The target is the lipoprotein with a Yx(FWY)xxD motif from Acidimicrobiia.

Target sequence: MTFSTTSVAGLGTVVVDGAGRTVYILTTGDHTNVPCDDASGCTKAWPDLPLPDGVTSAKAGTGIDASLLGTKKLADGETYPTYNGWLMYEFAGDGGPGQGKGQGIHSFGGTWYALMANGNPVSGGGAAATSPTTGAASSGAGTPGY

Starting minibinder sequence: GPPLSEEEREEEEMLRDFESIMDEMMRRGVVDPRFFLRFLRYLRRRNPRAFRRFFEKYYRKFFLRR

Here is the predicted structure of the unmutated complex.
């Protein structure tokens, strides 16, 4: 399973899965995954992406920071890829690649966001909320006083 | 009357979640019938009352000209 990036109208450059579909995360804003499981019906709207049998890791495609790829084994016995600690899902309302219709939807206990290549959720309709700290942080080699 | 059971509350929250998605997608003008039918099939198996409520709320918005 390979993740890559692509440009999606209204979202900028975002993480996509091996089918080229935009991936989303579910959070309340605290960098913690809100659970999305079949018992709640969540995975009917937001399909999960378990690694295939015999696959122990995802691969970094174009634009992906391989150091941000990880895995998490969940209680269902499946291993799931993560990006910057985020469990990733598709949106069933996206008709195919190049769509980002799930962005900003409130459901299943949180808000759904696409992911940028740096592993942060897309804020609003763009990346503006994540830019200020990125610019300041690069000047001192990693300790800008936060 | 008695308060909703935990199961009844969970089912109401699930229905609200699917409606939240449907309402937002319809507001954006981007939902198609396959997406609607995906939820209907799931609800029909899990909760026939929720299925009827969901169907009746959205059926006319998709099939007004029928």
């Amino acid at each position: 399973m390979t993740f890559s990036t692509t440009s999606v109208a209204g979202l900028g450059t975002v993480v996509v899965d091996g089918a080229g579909r935009t991936v989303y995360i579910l959070t309340t804003g605290d960098h913690t995954n809100v659970p999305c499981d079949d018992a709640s019906g969540c995975t009917k709207a937001w399909p999960d992406l378990p690694l295939p049998d015999g696959v122990t890791s995802a691969k970094a495609g174009t634009g992906i920071d391989a150091s941000l790829l990880g895995t998490k084994k969940l209680a269902d016995g499946e291993t799931y890829p993560t990006y910057n600690g985020w469990l990733m899902y598709e949106f069933a309302g996206d008709g195919g690649p190049g769509q980002g219709k799930g962005q900003g939807i409130h459901s299943f206990g949180g808000t759904w966001y696409a992911l940028m290549a740096n592993g942060n959720p897309v804020s609003g309709g763009g990346a503006a909320a994540t830019s200020p700290t990125t610019g300041a942080a690069s000047s001192g080699a990693g300790t800008p006083g936060y | 009357g008695p308060p909703l059971s935990e199961e009844e509350r969970e089912e109401e929250e699930m229905l609200r979640d699917f409606e939240s998605i449907m309402d937002e997608m319809m507001r954006r003008g981007v939902v198609d019938p396959r997406f609607f039918l995906r939820f209907l099939r799931y609800l029909r198996r899990r909760n026939p009352r929720a299925f009827r409520r969901f169907f009746e709320k959205y059926y006319r918005k998709f099939f007004l000209r029928r």

All structures and binding outcomes here are computed, and none has been checked by experiment.

Step 1. With the starting design as the reference, what does E10R + I21Q + F35Y + Y42H do?

Result: Predicted binding is far weaker, and the binder has no reliable placement. In the reference, binder Ile21 lies against target Phe91, Ile105 and Ser107, Phe35 against target Phe91, Ala92 and Gly93, and Tyr42 against target Gly41 and Lys44. Making this packing more polar may be costly, but no single change can be blamed.

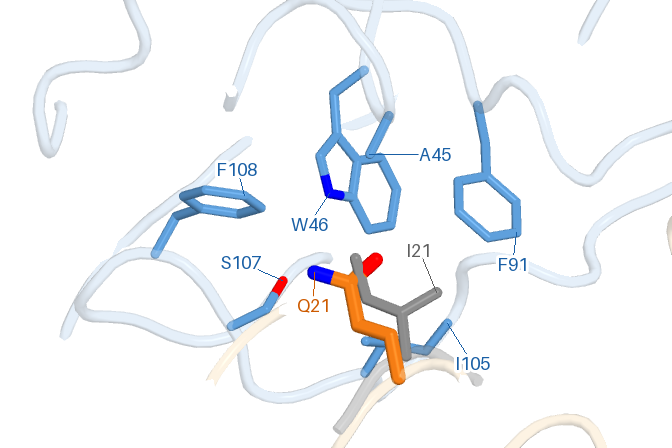
I21Q overlaid on the reference pose, with the old side chain gray, the new one orange, and target residues including Phe91 and Ile105 blue. The close-ups each come from a single predicted structure, whose polar contacts are dashed; the discussion ignores those that don't recur across predictions.

Step 2. How does R38L + Y42A, in the binder's second helix, fare?

Result: It underperforms in silico. Binder Arg38 hydrogen-bonds to the backbone of target Lys44 and touches target Ala92, while Tyr42 covers target Gly41 and Lys44. Neither replacement keeps a lasting contact, probably because both are shorter. Binder Val30 also loses its backbone hydrogen bond to target Lys101.

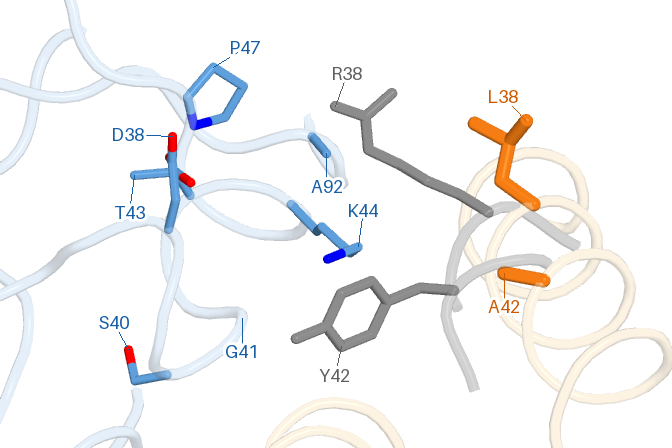
R38L + Y42A beside target Gly41, Lys44 and Ala92.

Step 3. What follows from M25Q alone, in the first helix?

Result: It is predicted to impair binding severely, leaving no dependable pose. Binder Met25 rests on target Phe91 and Gly93. Glutamine is similar in length but polar, which suggests that this particular reference relies on nonpolar contact here.

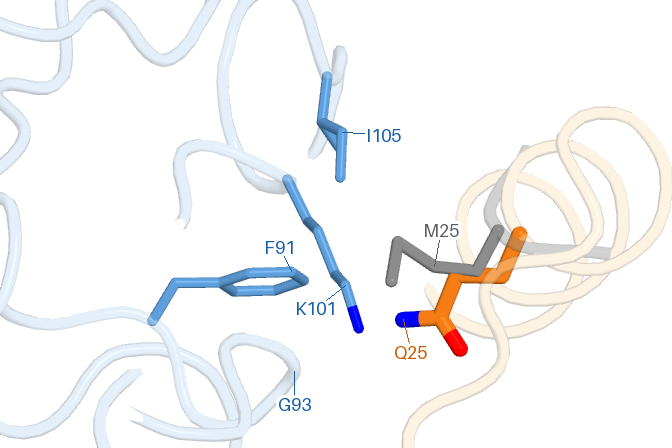
M25Q overlaid on the reference pose, near target Phe91 and Gly93.

Step 4. What about E10Q + F35M?

Result: The variant is expected to be a much weaker binder, and its position on the target is uncertain. Binder Glu10 has no regular partner, whereas Phe35 covers target Phe91, Ala92 and Gly93. Exchanging that ring for a flexible chain is the likelier cause, though the pair does not isolate it.

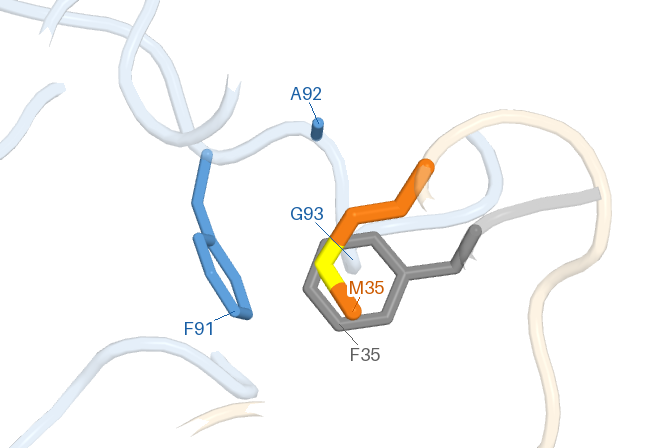
F35M beside target Phe91, Ala92 and Gly93.

Step 5. How does D17E + F18L + E24M + V30P compare with the reference?

Result: It underperforms badly in silico, with no trustworthy complex. Binder Asp17 and Phe18 both normally touch target Phe108, and Glu24 grazes target Ile105. In the binder's loop, Val30 makes a backbone hydrogen bond to target Lys101. Proline could disturb that loop, but any of the changes may contribute.

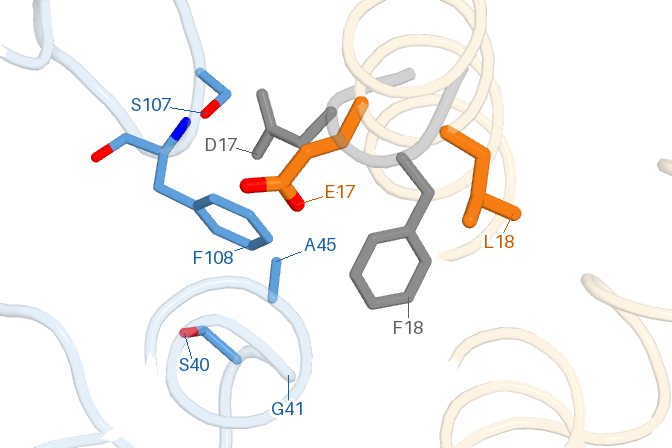
D17E + F18L overlaid on the reference pose, near target Gly41, Ser107 and Phe108.

Step 6. What does S20N do in the first helix?

Result: Predicted binding is stronger, and this becomes the reference. Binder Ser20 hydrogen-bonds to the backbone of target His106, which Asn20 only brushes. The bond from binder Val30 to target Lys101 also disappears, so the contacts do not explain the gain.

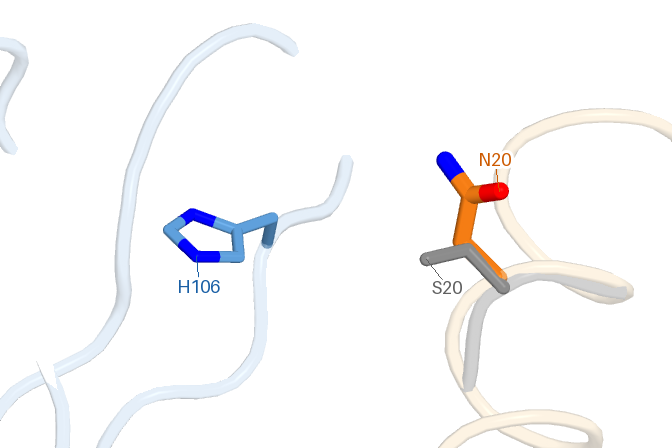
S20N beside target His106.

Step 7. Where does I21K + F35Y lead?

Result: It is expected to hurt greatly, and no convincing pose emerges. Lysine brings a charge to where binder Ile21 meets the nonpolar target Phe91 and Ile105, a plausible penalty. Yet F35Y, which adds a hydroxyl to the ring lying on target Ala92 and Gly93, also appears in step 1 and remains a suspect.

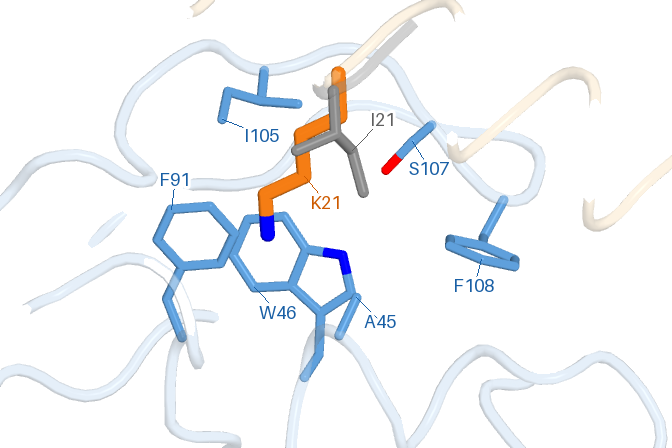
I21K overlaid on the reference pose, near target Phe91, Ile105 and Ser107.

Step 8. What comes of E13A + F18Y + F35L + R38L?

Result: The combination outperforms the reference in silico and replaces it. Binder Tyr18 keeps the packing on target Gly41 and Phe108 and adds a hydrogen bond to that glycine's backbone, presumably through its hydroxyl. Binder Leu35 retains target Ala92 and Gly93 but gives up Phe91, while binder Leu38 merely skims target Lys44 and Ala92. Binder position 13 stays out of steady contact, and Val30 regains its bond to target Lys101. The tyrosine is an appealing explanation, but the credit belongs to the set.

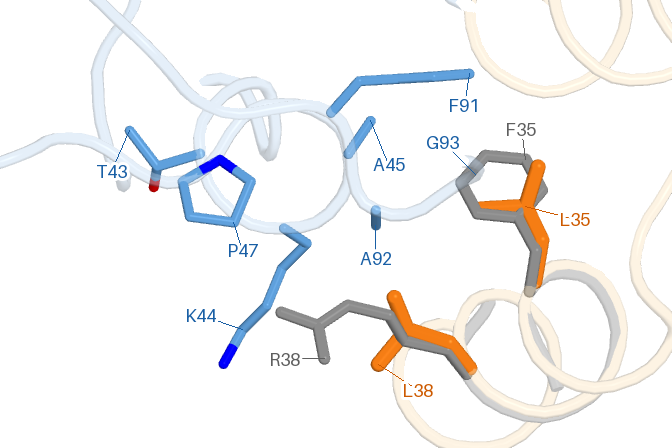
F35L + R38L near target Lys44, Phe91, Ala92 and Gly93.

Step 9. How does the first helix take M14Q?

Result: The change is predicted to impair binding. Binder Met14 lies across target Ser40 and Gly41. Gln14 hydrogen-bonds to the serine's backbone but leaves the glycine. Binder Tyr18 also stops packing against that glycine, and Val30 loses its bond to target Lys101. The new bond apparently does not repay these losses.

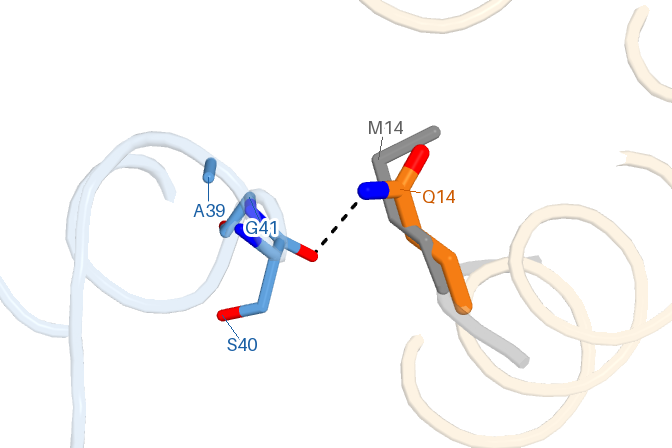
M14Q beside target Ala39, Ser40 and Gly41.

Step 10. What is the effect of R16L, on the same helix?

Result: Predicted binding is about the same, so the reference stays. Neither side chain holds a contact with the target. Binder Arg45 no longer sits near the like-charged target Lys44, without evident benefit.

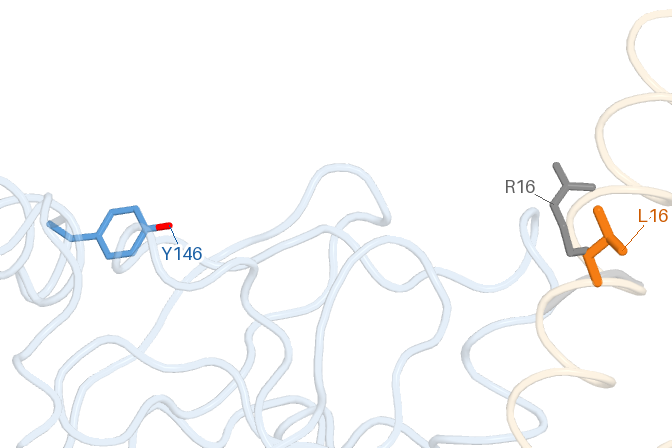
R16L with target Tyr146.

Step 11. What does M25Q do in the current reference?

Result: It performs about equally in silico and is not kept. Binder Met25 now touches target Phe91, Lys101 and Ile105. Gln25 keeps the phenylalanine contact and trades the others for a hydrogen bond to the lysine's backbone, perhaps an even exchange. The contrast with step 3 shows how much a change depends on the surrounding sequence.

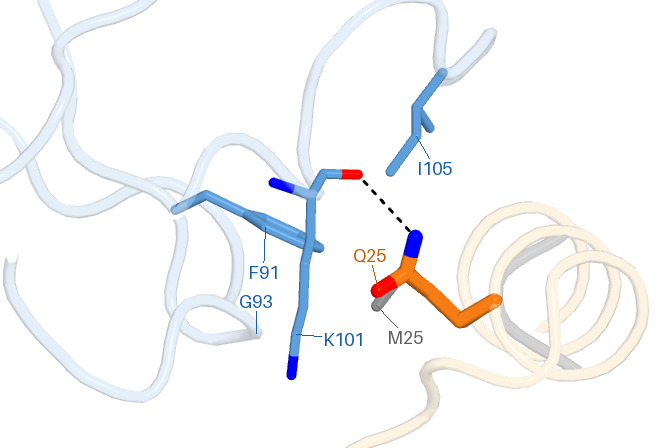
M25Q among target Phe91, Lys101 and Ile105.

Step 12. And the pair E24D + M25Q?

Result: It is expected to help and becomes the reference. Binder Gln25 behaves as in step 11, while Asp24 settles against target Ile105, which the longer Glu24 hardly touches. Since M25Q alone is neutral here, the gain points to E24D, at least alongside Gln25, possibly through a closer fit.

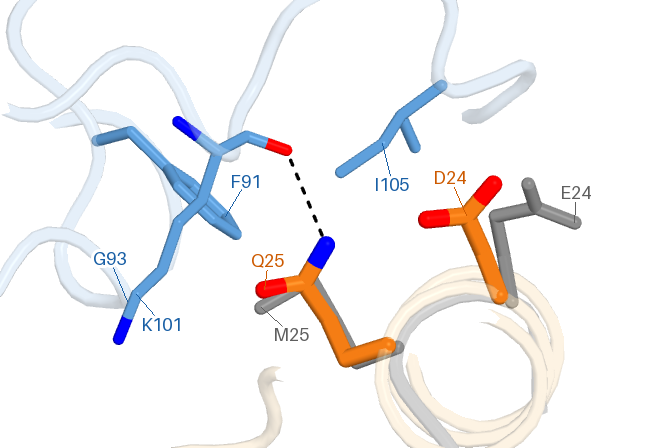
E24D + M25Q near target Phe91, Lys101 and Ile105.

Step 13. What happens with D24P?

Result: Predicted binding is much weaker, with no reliable bound arrangement. Binder Asp24 leans on target Ile105 from within the first helix. Proline lacks the backbone hydrogen that a helix uses for bonding, so it probably distorts this contact-bearing stretch.

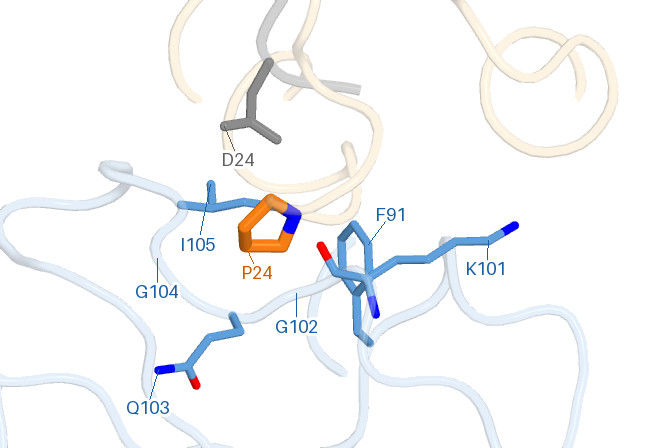
D24P overlaid on the reference pose, near target Lys101, Gln103 and Ile105.

Step 14. How does P3F fare?

Result: Binding is expected to be essentially unchanged, and the reference stands. Position 3 lies in the binder's opening loop, where neither residue steadily engages the target, so the ring seems to have no partner.

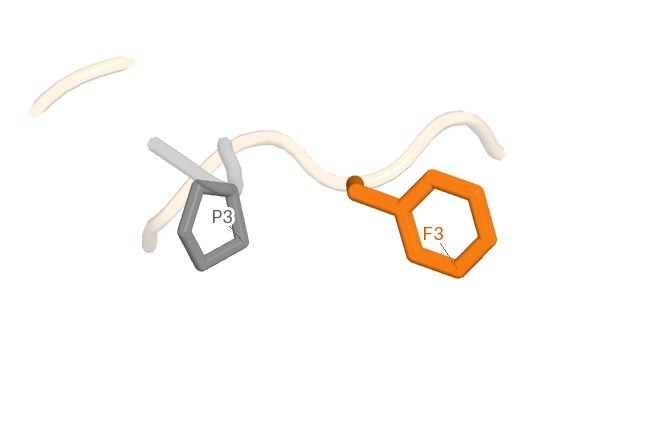
P3F with the old binder overlaid on the new pose and no target residue near enough to draw.

Step 15. What does R28K + F55Y bring?

Result: The variant is expected to be a far weaker binder and cannot be placed with confidence. Binder Arg28, in the first helix, hydrogen-bonds to the backbone of target Lys101, and lysine may not reproduce that geometry despite its matching charge. Binder Phe55, in the third helix, has no lasting target contact, but changing it could affect the fold.

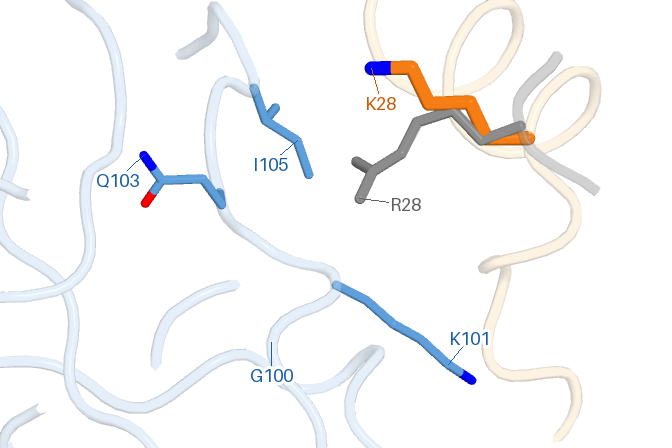
R28K overlaid on the reference pose, near target Lys101 and Gln103.

Step 16. What should we make of Q25D + R28M + F39L + R46L?

Result: It is predicted to impair binding sharply, and the pose is unresolved. The changes replace binder Gln25 and Arg28, which bond to the backbone of target Lys101, and Arg46, which bonds to that of target Ala39. They also shrink binder Phe39, which rests on target Ala45. Losing hydrogen-bond donors at both ends of the site may be responsible, though the effects cannot be separated.

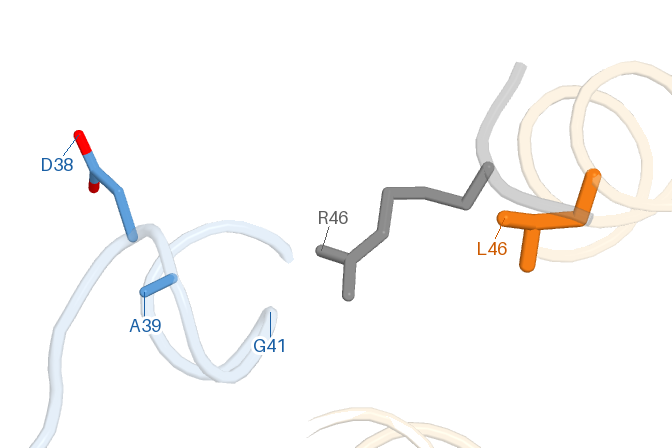
R46L overlaid on the reference pose, near target Asp38, Ala39 and Gly41.

Step 17. What does S5T do?

Result: Predicted binding holds level, and the change is not adopted. Both small polar residues sit in the binder's opening loop without a regular target partner.

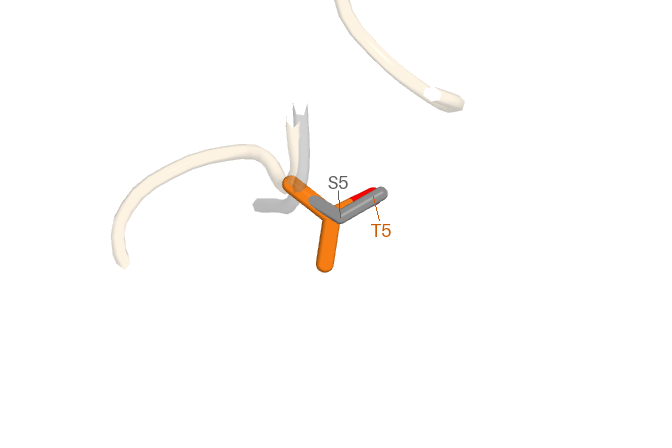
S5T, with no target residue near enough to draw.

The best design is the reference from step 12. It carries E13A + F18Y + S20N + E24D + M25Q + F35L + R38L and is expected to be a far stronger binder than the starting design.

Final sequence: GPPLSEEEREEEAMLRDYENIMDDQMRRGVVDPRLFLLFLRYLRRRNPRAFRRFFEKYYRKFFLRR

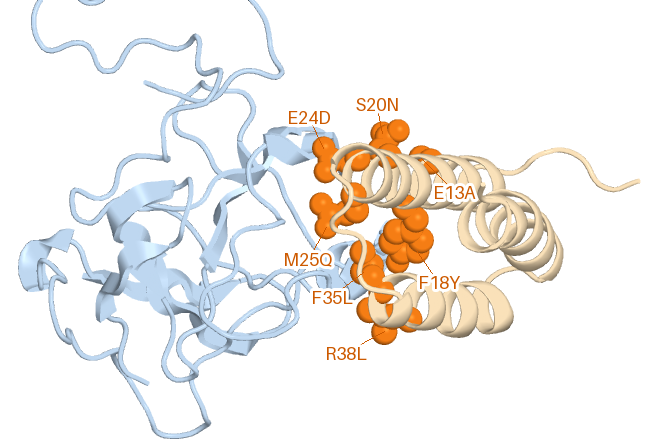
The final complex, with the target pale blue, the binder pale orange, and side chains that differ from the start as orange spheres.

What, then, does this target want? The predictions favor close packing combined with hydrogen bonds to its backbone. On the binder's first helix, that means nonpolar Met14 over target Ser40 and Gly41, Asp17 bonding to target Phe108, aromatic Tyr18 bonding to target Gly41, and hydrophobic Ile21 against target Phe91 and Ile105. The short binder Asp24 meets target Ile105, while binder Gln25, Arg28 and the backbone of Val30 converge on target Lys101. On the second helix, binder Leu35, Phe39 and Tyr42 supply bulky packing, and Arg46 bonds to target Ala39. Many of these preferences rest on modelled contacts and grouped changes.

The predictions argue against proline at binder position 24 and glutamine at 14 and, less directly, against polar or charged residues at 21, trimming Tyr42 or replacing Arg28. They accept Gln25 only in the later sequence background, and offer nothing for the single changes tried away from the interface.